Q: What surface of the target does the binder cover?

A: The target is a DUF2849 domain-containing protein from Alphaproteobacteria. The binder, an antibody Fv, covers a patch of helices, strands and loops where hydrophobic side chains lie among charged ones. All structures and effects on binding here are computed, and none is measured.

Q: The target sequence is: MNDVTEDCSEYVVTANEVLSGDTVFRAADDEWVRGIDAAAVLKCEDTGFVALGEAQKDEHANIVMGAYLVEVSREGGAIRPVHIRERIRALGPTVRADLARAAQGFSTSEVVDQ

The starting Fv is: VH: QVQLQQSGAELVRPGTSVKISCKASGYTFTLYHVGWVKQRPGHGLEWIGDIYPGSGYTNYNEKFKGKATLTADTSSSTAYMQLSSLTSEDSAVYFCATEYGSDDYWGQGTTLTVSS VL: DIQMTQSSSSFSVSLGDRTTITCKASEDVYFFVAWFQQKPGNAPRLLISGASFLETGVPSRFSGSGSGKDYTLSITSLQTEDVATYYCQQYLGKSWTFGGGTKLEIK

The predicted pose of the binder on its target:
């Protein structure tokens, strides 16, 4: 059983960009990025909900929609969602089809610019 | 242990409303979406929508807009689905579900029968 | 909405056989496909996400594949507990949609 120490789950804020519909993640500078590895990692639920509250301002401004927290872990230094559906969402569908194929283990030779 | 416990079976008349509950335990309710699925015999599974309890934000299948209203009470860790203007087409088993950790968890289902 | 079509509503199969269930999307879904197993009286169980990634605790005799619009679920060495209805689902679009289901029965 976890106590109240800093040994708690890590999160990122994700949403969909209103103009494109693309999956985006919130970075440390309050920008929205398409690559999860550029996202701000939020330690513990309380920090996560503070960041989510800040992200909701952009939701009210119609920059993004559907902001929520995704639990993540580190795999070889990379930020990866714990749930597989969120992991797949993070890597595709994007305008960058090469990332979706690479995440599923397919060899990619050529991808149109993303 | 992660559990989603749904309210019991309902037998209701056409034209009325019903509210089905889904009580979550074993995880932080506000951090994970709760989805709702309809299943009628011969029609398979239909996604109704979901709610993120941490914000109250909802997504609906267009087919169910105006039929279903999703809410959540964070103080009781309970999601609700209200179905309005009931007809015989609404008779079904309804499931709530969440994606927690690396797995999905489902309620046991609530059977709704709309009969005059 | 993206429609998911499972062309067969049922298969009769023998224990130990390999079985393949197909699912066709009305438009490209870019591997945003899940497969669910449902036994009578139970909630569905997620087997596969991302077209090919087995969920925790799912036996390795299940596998998924496909691309574009065409996806398959394969079961090798079929066992009695695999008798169920199988649904594909796309989760690329705003609304999730399921295929109509494919019921496996033992000959």
């Amino acid at each position: 059983m976890n106590d109240v120490t800093e040994d708690c789950s890590e999160y990122v804020v994700t949403a969909n960009e209103v103009l494109s519909g693309d999956t985006v993640f919130r970075a440390a500078d309050d920008e929205w990025v398409r690559g999860i590895d550029a996202a701000a990692v939020l330690k513990c639920e309380d920090t996560g909900f503070v960041a989510l509250g800040e992200a909701q301002k952009d939701e009210h401004a119609n920059i993004v929609m559907g902001a929520y927290l995704v639990e993540v872990s580190r795999e070889g230094g990379a930020i990866r969602p714990v749930h597989i559906r969120e992991r797949i969402r993070a890597l595709g569908p994007t305008v960058r089809a090469d990332l979706a194929r690479a995440a599923q283990g397919f060899s990619t030779s050529e991808v149109v610019d993303q | 242990q992660v559990q989603l416990q749904q309210s019991g079976a309902e037998l209701v008349r056409p034209g009325t409303s019903v509210k089905i509950s889904c009580k979550a335990s074993g995880y932080t309710f506000t951090l994970y979406h709760v989805g709702w699925v309809k299943q009628r015999p011969g029609h398979g599974l239909e996604w109704i929508g979901d709610i993120y309890p941490g914000s109250g934000y909802t997504n609906y299948n267009e087919k169910f807009k105006g039929k279903a209203t999703l809410t959540a009470d964070t103080s009781s860790s309970t999601a609700y689905m209200q179905l309005s203007s009931l007809t015989s087409e609404d008779s079904a088993v309804y499931f709530c579900a969440t994606e927690y950790g690396s797995d999905d968890y489902w309620g046991q289902g609530t059977t709704l029968t709309v009969s005059s | 909405d993206i429609q998911m079509t499972q062309s067969s509503s049922s298969f009769s199969v023998s224990l130990g056989d390999r079985t393949t269930i197909t699912c066709k999307a009305s438009e490209d879904v870019y591997f945003f496909v899940a497969w669910f197993q449902q036994k009578p009286g139970n909630a569905p169980r997620l087997l596969i996400s991302g077209a090919s990634f087995l969920e925790t605790g799912v036996p390795s005799r299940f596998s998924g594949s496909g691309s574009g619009k065409d996806y398959t679920l394969s079961i090798t060495s079929l066992q009695t507990e695999d008798v169920a209805t199988y649904y594909c689902q796309q989760y690329l679009g705003k609304s999730w949609t399921f295929g109509g289901g494919t019921k496996l029965e033992i000959k």

How do they meet?

A: H: and L: mark the heavy and light chains, each numbered sequentially, and residues without a prefix belong to the target. The heavy chain's CDR-H1 and CDR-H2 loops lie over Glu45, Phe49, Tyr68 and Leu69. CDR-H3 meets His83 and Arg85, and light-chain aromatics rest around Ile88.

Q: What comes of combining H:Y32H, H:Y57S and L:G50L?

A: The variant is far inferior by the score. Originally H:Tyr32 hydrogen-bonds to Glu71, H:Tyr57 lies against Glu59 and Gly66, and L:Gly50 grazes Ile88. With the mutations, no reliable pose emerges. Shortening the tyrosines or crowding the glycine's position could each be responsible.

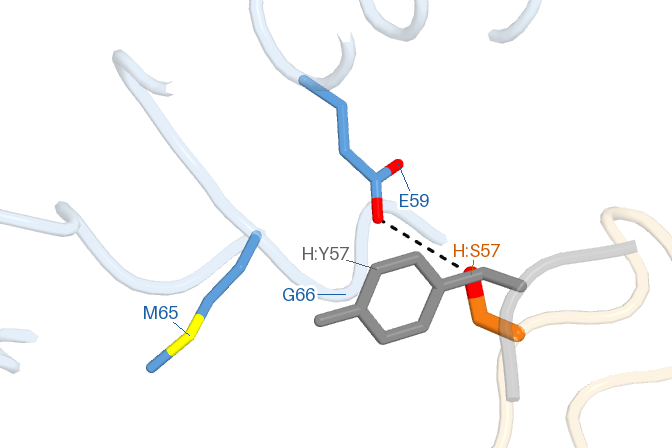
H:Y57S near Glu59, Met65 and Gly66, with the old side chain gray, the new one orange and target residues blue. These views use one predicted model apiece and draw its polar contacts as dashes; the discussion ignores those that don't recur across predictions.

Q: What about L:L54G with L:K94R?

A: This pair is expected to help, and the variant becomes the parent sequence, the best so far and the base for further mutations. Position L:54 in CDR-L2 makes no stable contact either way. In CDR-L3, the arginine just reaches Asn16, where lysine had no steady partner, while H:Asp103 loses its backbone hydrogen bond to His83. These contacts do not explain the gain.

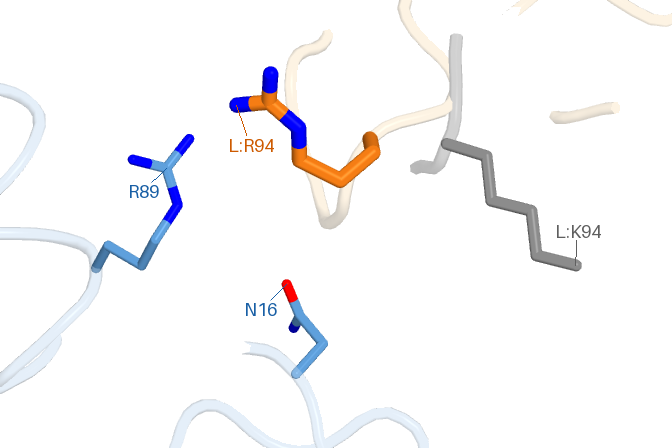
L:K94R with the target's Asn16 and Arg89.

Q: How do H:L31K and H:Y32T fare in CDR-H1?

A: They are expected to hurt badly. In the parent sequence, H:Leu31 nestles among Tyr11, Glu45, Phe49 and Leu69, and H:Tyr32 hydrogen-bonds to His83. The variant cannot be placed with confidence. A charge in that largely hydrophobic site may be costly, as may threonine's short reach.

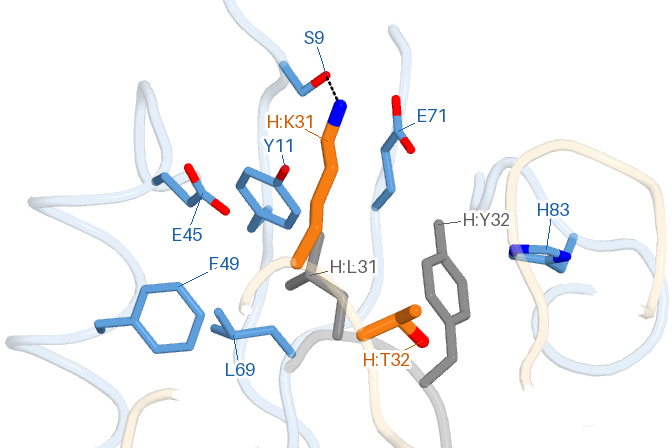
H:L31K and H:Y32T with Tyr11, Glu45, Phe49, Leu69, Glu71 and His83.

Q: And H:Y52D in CDR-H2?

A: By the score, it is far inferior. The tyrosine rests against Tyr68 and hydrogen-bonds to the backbone of Leu69, whereas aspartate leaves the pose uncertain. A short, charged side chain probably replaces neither the ring's packing nor its reach.

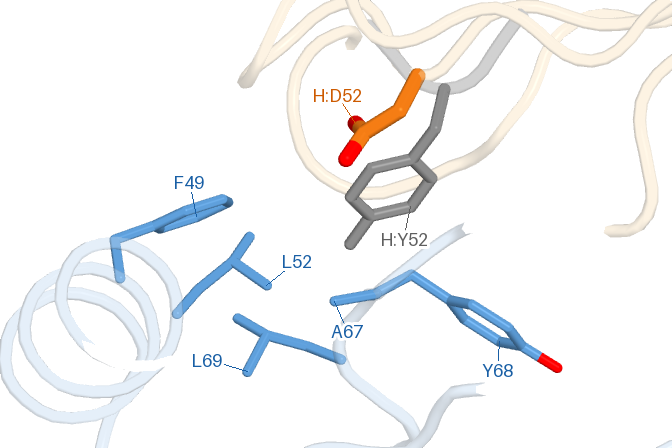
H:Y52D laid onto the parent sequence's pose, near Phe49, Leu52, Tyr68 and Leu69.

Q: What does L:F31S do in CDR-L1?

A: The score is about level, so the parent sequence stays. Phenylalanine leans on Pro93 and serine holds no steady contact, which suggests that this packing contributes little.

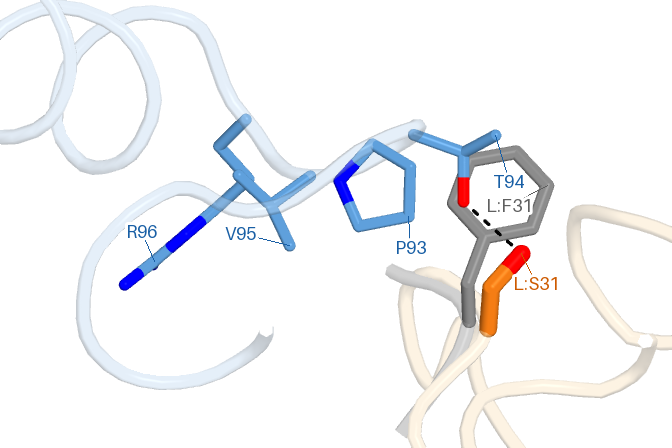
L:F31S beside the target stretch from Pro93 to Arg96.

Q: How about L:Y91F in CDR-L3?

A: It is superior by the score and is carried forward. Tyrosine packs against Arg85; phenylalanine keeps that contact, adds Ile88 and makes a backbone hydrogen bond to Arg89. Elsewhere, H:Thr28 gains packing on Glu45 and H:Asp104 a hydrogen bond to His83. Without its hydroxyl, the ring may settle more easily against the helix's nonpolar atoms.

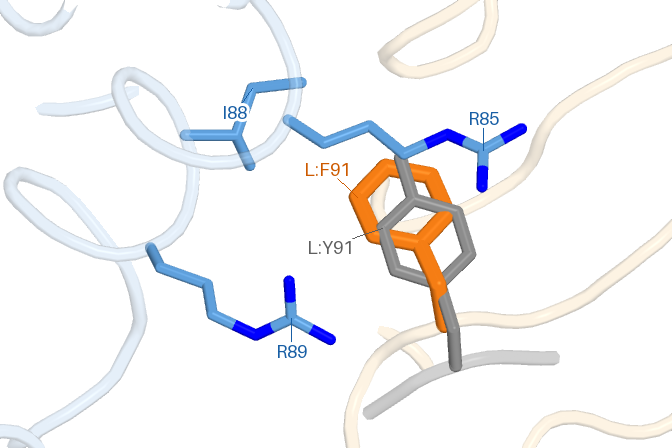
L:Y91F with Arg85, Ile88 and Arg89.

Q: What happens with L:F53Y in CDR-L2?

A: It is expected to make little difference and is not kept. The ring exchanges Phe106 for Ile84, apparently trading one hydrophobic partner for a comparable one.

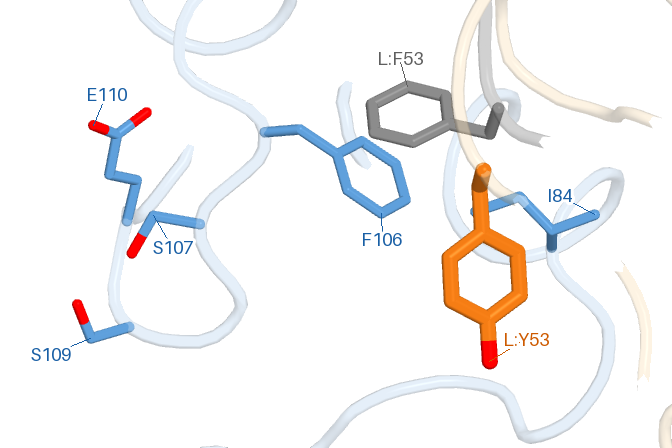
L:F53Y with Ile84 and Phe106.

Q: And H:G101A in CDR-H3?

A: The variant is roughly tied with the parent sequence, which stands. Glycine brushes Val82 and His83, and alanine only His83, so the added methyl seems to find nothing useful to fill.

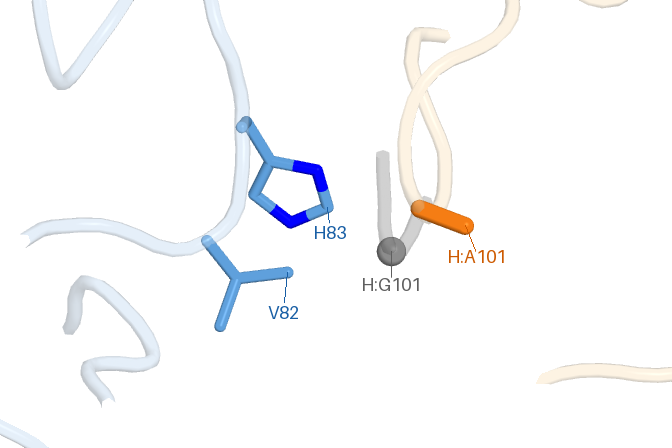
H:G101A beside Val82 and His83.

Q: What of H:S55T in CDR-H2?

A: This mutation is expected to help and joins the parent sequence. Serine only skims Gln56 and Ala67, while threonine packs against Leu52 and Gln56. Its extra methyl plausibly closes a gap against that helix while the hydroxyl is retained.

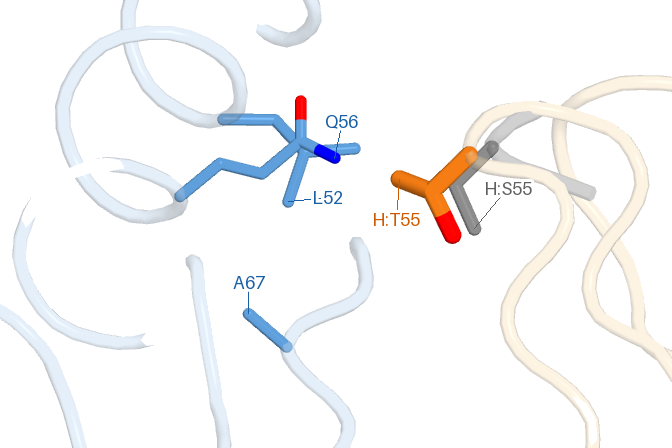
H:S55T with Leu52, Gln56 and Ala67.

Q: How does L:G93W fare in CDR-L3?

A: It leaves the score essentially unchanged and is set aside. Glycine has no steady contact, and tryptophan merely grazes Gly21, so its bulk seems largely unused. L:Phe31 picks up packing on Thr108 without evident benefit.

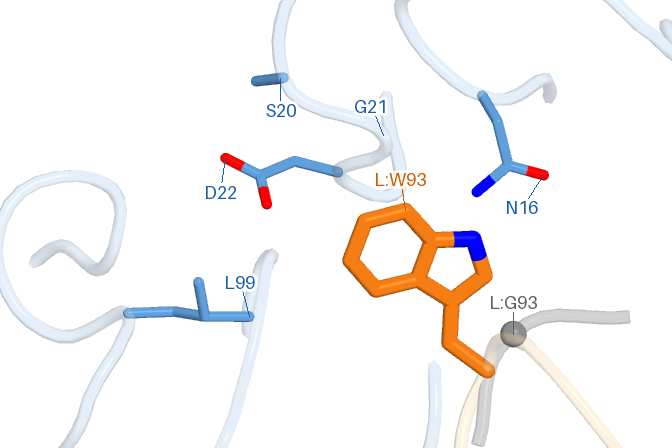
L:G93W near Asn16, Ser20, Gly21 and Asp22.

Q: What is the result of H:L31R?

A: It is expected to hurt greatly. Arginine still packs on Tyr11, Glu45 and Leu69, and adds a salt bridge to Glu45 and a hydrogen bond to its backbone. However, leucine's contact with Phe49 disappears, and H:Thr28 loses both its hydrogen bond and its packing with Glu45. The new ion pair seems to displace more valuable interactions. A preference for a compact hydrophobe here also fits the variant containing lysine.

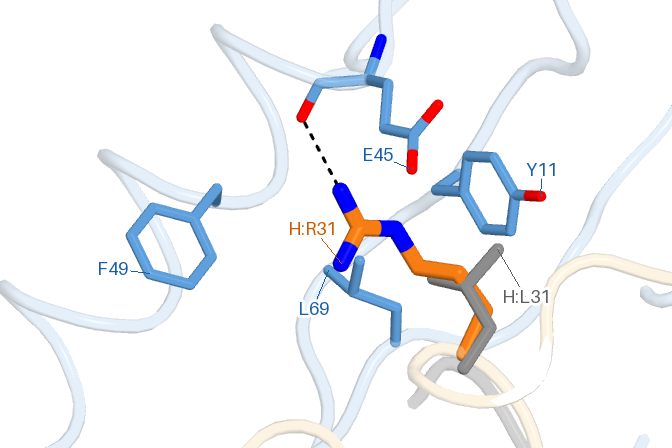
H:L31R among Tyr11, Glu45, Phe49 and Leu69.

Q: And H:T30A together with H:H33N in CDR-H1?

A: The pair proves far inferior by the score. Alanine keeps threonine's packing on Phe49, but asparagine loses the histidine's contact with Tyr68. That points toward the missing ring, although the mutations are not separated here.

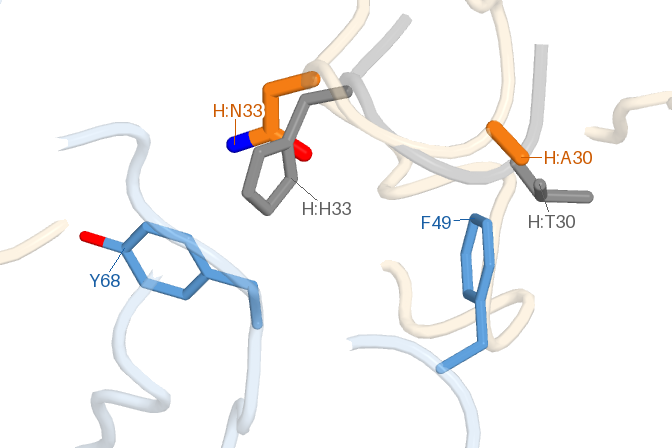
H:T30A and H:H33N with Phe49 and Tyr68.

Q: What follows from H:T28W, H:Y52K and L:F32Y?

A: Together they are expected to hurt severely. Beforehand, H:Thr28 hydrogen-bonds to Glu45, H:Tyr52 engages Tyr68 and Leu69, and L:Phe32 lies on Ile88, Arg89 and Gly92. Afterward there is no dependable pose. Losing H:Tyr52 is a plausible cause, given the aspartate result, but the other mutations may contribute.

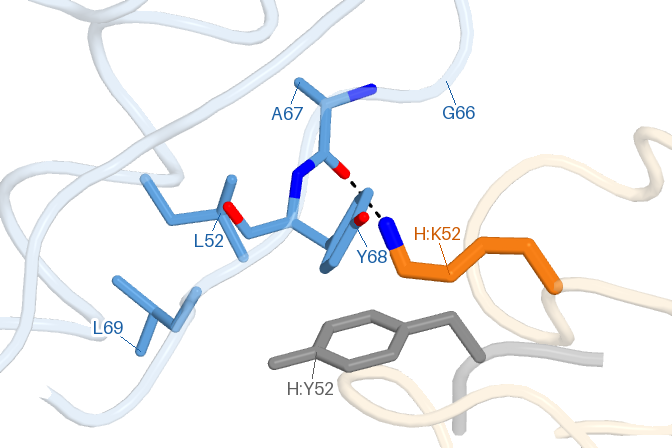
H:Y52K near Leu52, Ala67, Tyr68 and Leu69.

Q: How do H:Y32N, H:T55Y and H:Y57H do?

A: This variant is also far inferior by the score. H:Tyr55 keeps threonine's packing on Leu52 and Gln56 and adds a hydrogen bond to the Leu52 backbone. But H:Asn32 loses the bond to Glu71, H:His57 only brushes Gly66 where tyrosine packed on it and Glu59, and H:Thr30 comes off Phe49. The losses appear to outweigh the new bond, though no single mutation can be blamed.

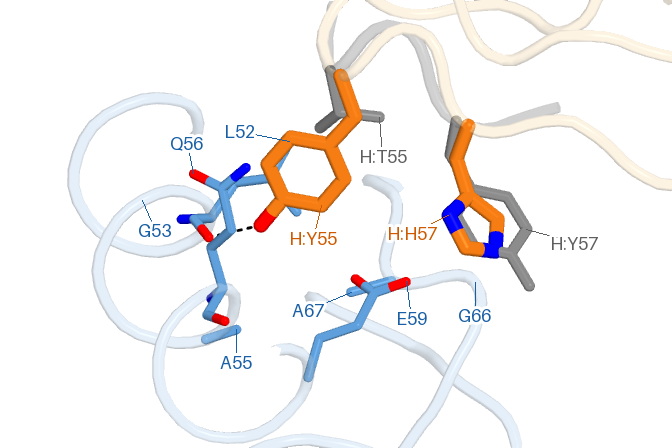
H:T55Y and H:Y57H with Leu52, Gln56, Glu59 and Gly66.

Q: What about L:R94G?

A: Little change is expected, and arginine stays. Its glancing contacts with Asn16 and Tyr68 vanish, as does the salt bridge from H:Asp104 to Arg85. Neither seems essential in this setting.

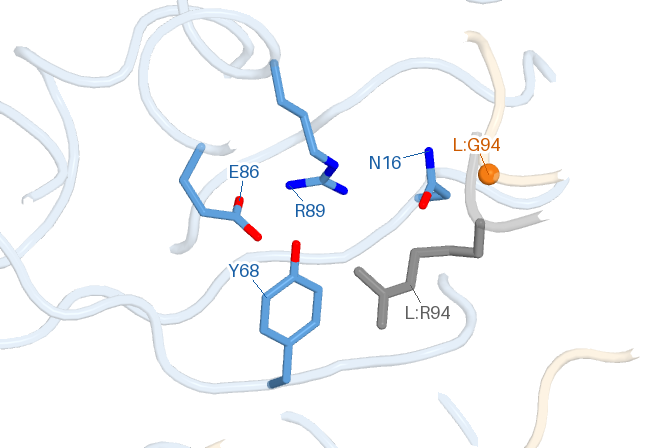
L:R94G with Asn16, Tyr68, Glu86 and Arg89.

Q: And L:G93R?

A: It is about even by the score and is not adopted. Like glycine, arginine finds no steady partner. L:Tyr30 gains packing on Ala100 and L:Phe31 on Ala103, again suggesting that CDR-L1's outer contacts matter little.

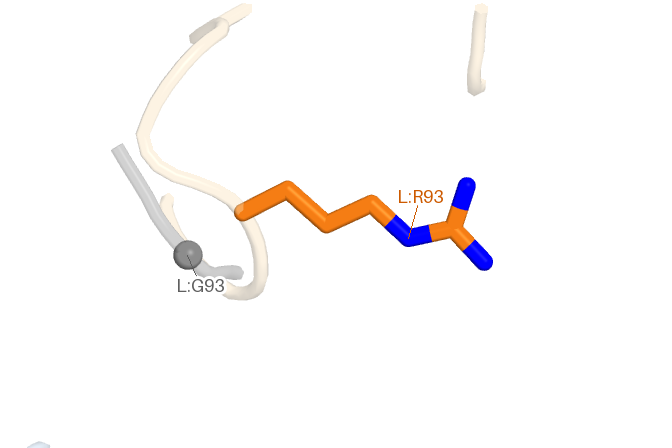
L:G93R, with no target residue close enough to be drawn.

Q: What does H:S102A do in CDR-H3?

A: The outcome is close to neutral, leaving the parent sequence in place. Both side chains lightly touch Val82 and His83, so the hydroxyl appears dispensable.

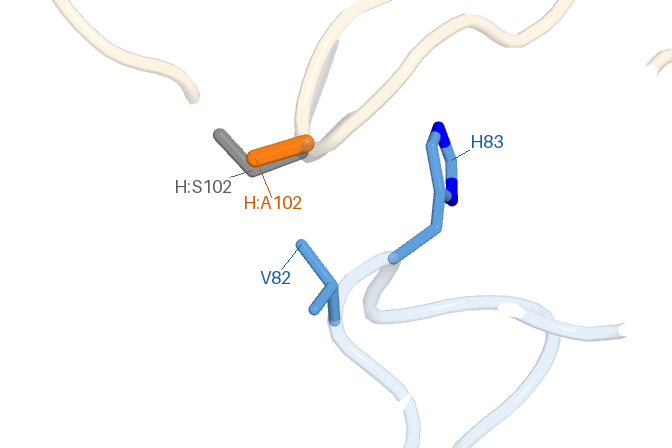
H:S102A beside Val82 and His83.

Q: How does the combination of H:T30A, H:D104E and L:G93W fare?

A: It is superior by the score, and all three mutations are kept. H:Ala30 still packs on Phe49. In CDR-H3, H:Glu104 retains aspartate's salt bridge to Arg85 but drops the hydrogen bond to His83, while position L:93 remains without steady contact. The contacts offer no clear explanation, and no one mutation earns the credit. Alanine's presence here does strengthen the suspicion that H:H33N caused the earlier loss.

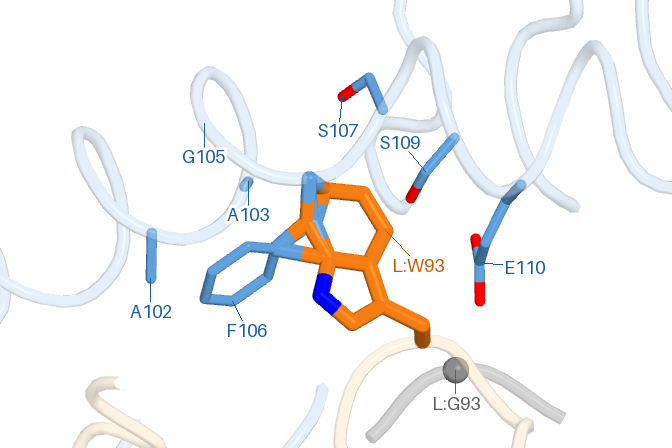
L:G93W near the target's Ala102, Ala103, Phe106 and Ser107.

Q: Which design is best overall?

A: That last variant is far superior to the start by the score, and its predicted interface is confident. It carries H:T30A, H:S55T, H:D104E, L:L54G, L:Y91F, L:G93W and L:K94R.

Its sequence is: VH: QVQLQQSGAELVRPGTSVKISCKASGYTFALYHVGWVKQRPGHGLEWIGDIYPGTGYTNYNEKFKGKATLTADTSSSTAYMQLSSLTSEDSAVYFCATEYGSDEYWGQGTTLTVSS VL: DIQMTQSSSSFSVSLGDRTTITCKASEDVYFFVAWFQQKPGNAPRLLISGASFGETGVPSRFSGSGSGKDYTLSITSLQTEDVATYYCQQFLWRSWTFGGGTKLEIK

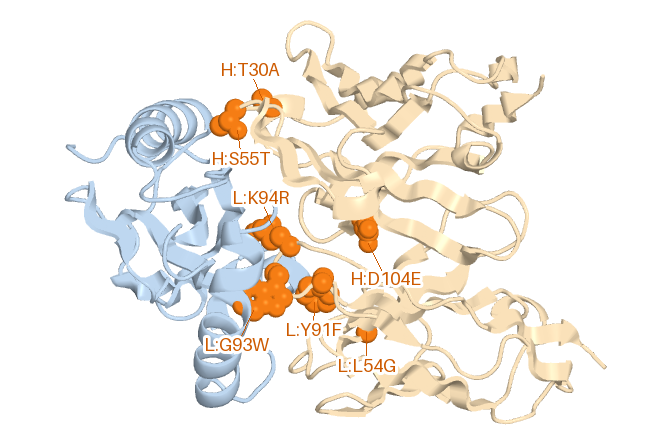
The whole final complex, with the target pale blue, the binder pale orange and side chains that differ from the start as orange spheres.

Q: What does this target want from a binder?

A: The predictions favor a compact hydrophobe at H:31 against Tyr11, Phe49 and Leu69, with neighboring H:Thr28 bonded to Glu45. They favor rings at H:33 and H:52 against Tyr68, with H:Tyr52 also reaching the Leu69 backbone. Tyrosines at H:32 and H:57 look worth keeping, though they are only ever replaced alongside other mutations.

Small changes in fit are favored too: threonine at H:55 against Leu52 and Gln56, and phenylalanine at L:91 against Arg85 and Ile88. In the final model, H:Glu99 and H:Glu104 complement the charge of Arg85, and L:Gln89 hydrogen-bonds to it. Positions L:31, L:53, L:93, L:94, H:101 and H:102 tolerate the substitutions tried.

The predictions argue against putting a charge at H:31 or H:52, stripping the heavy chain's contacting rings, or gaining a polar bond at the cost of established packing.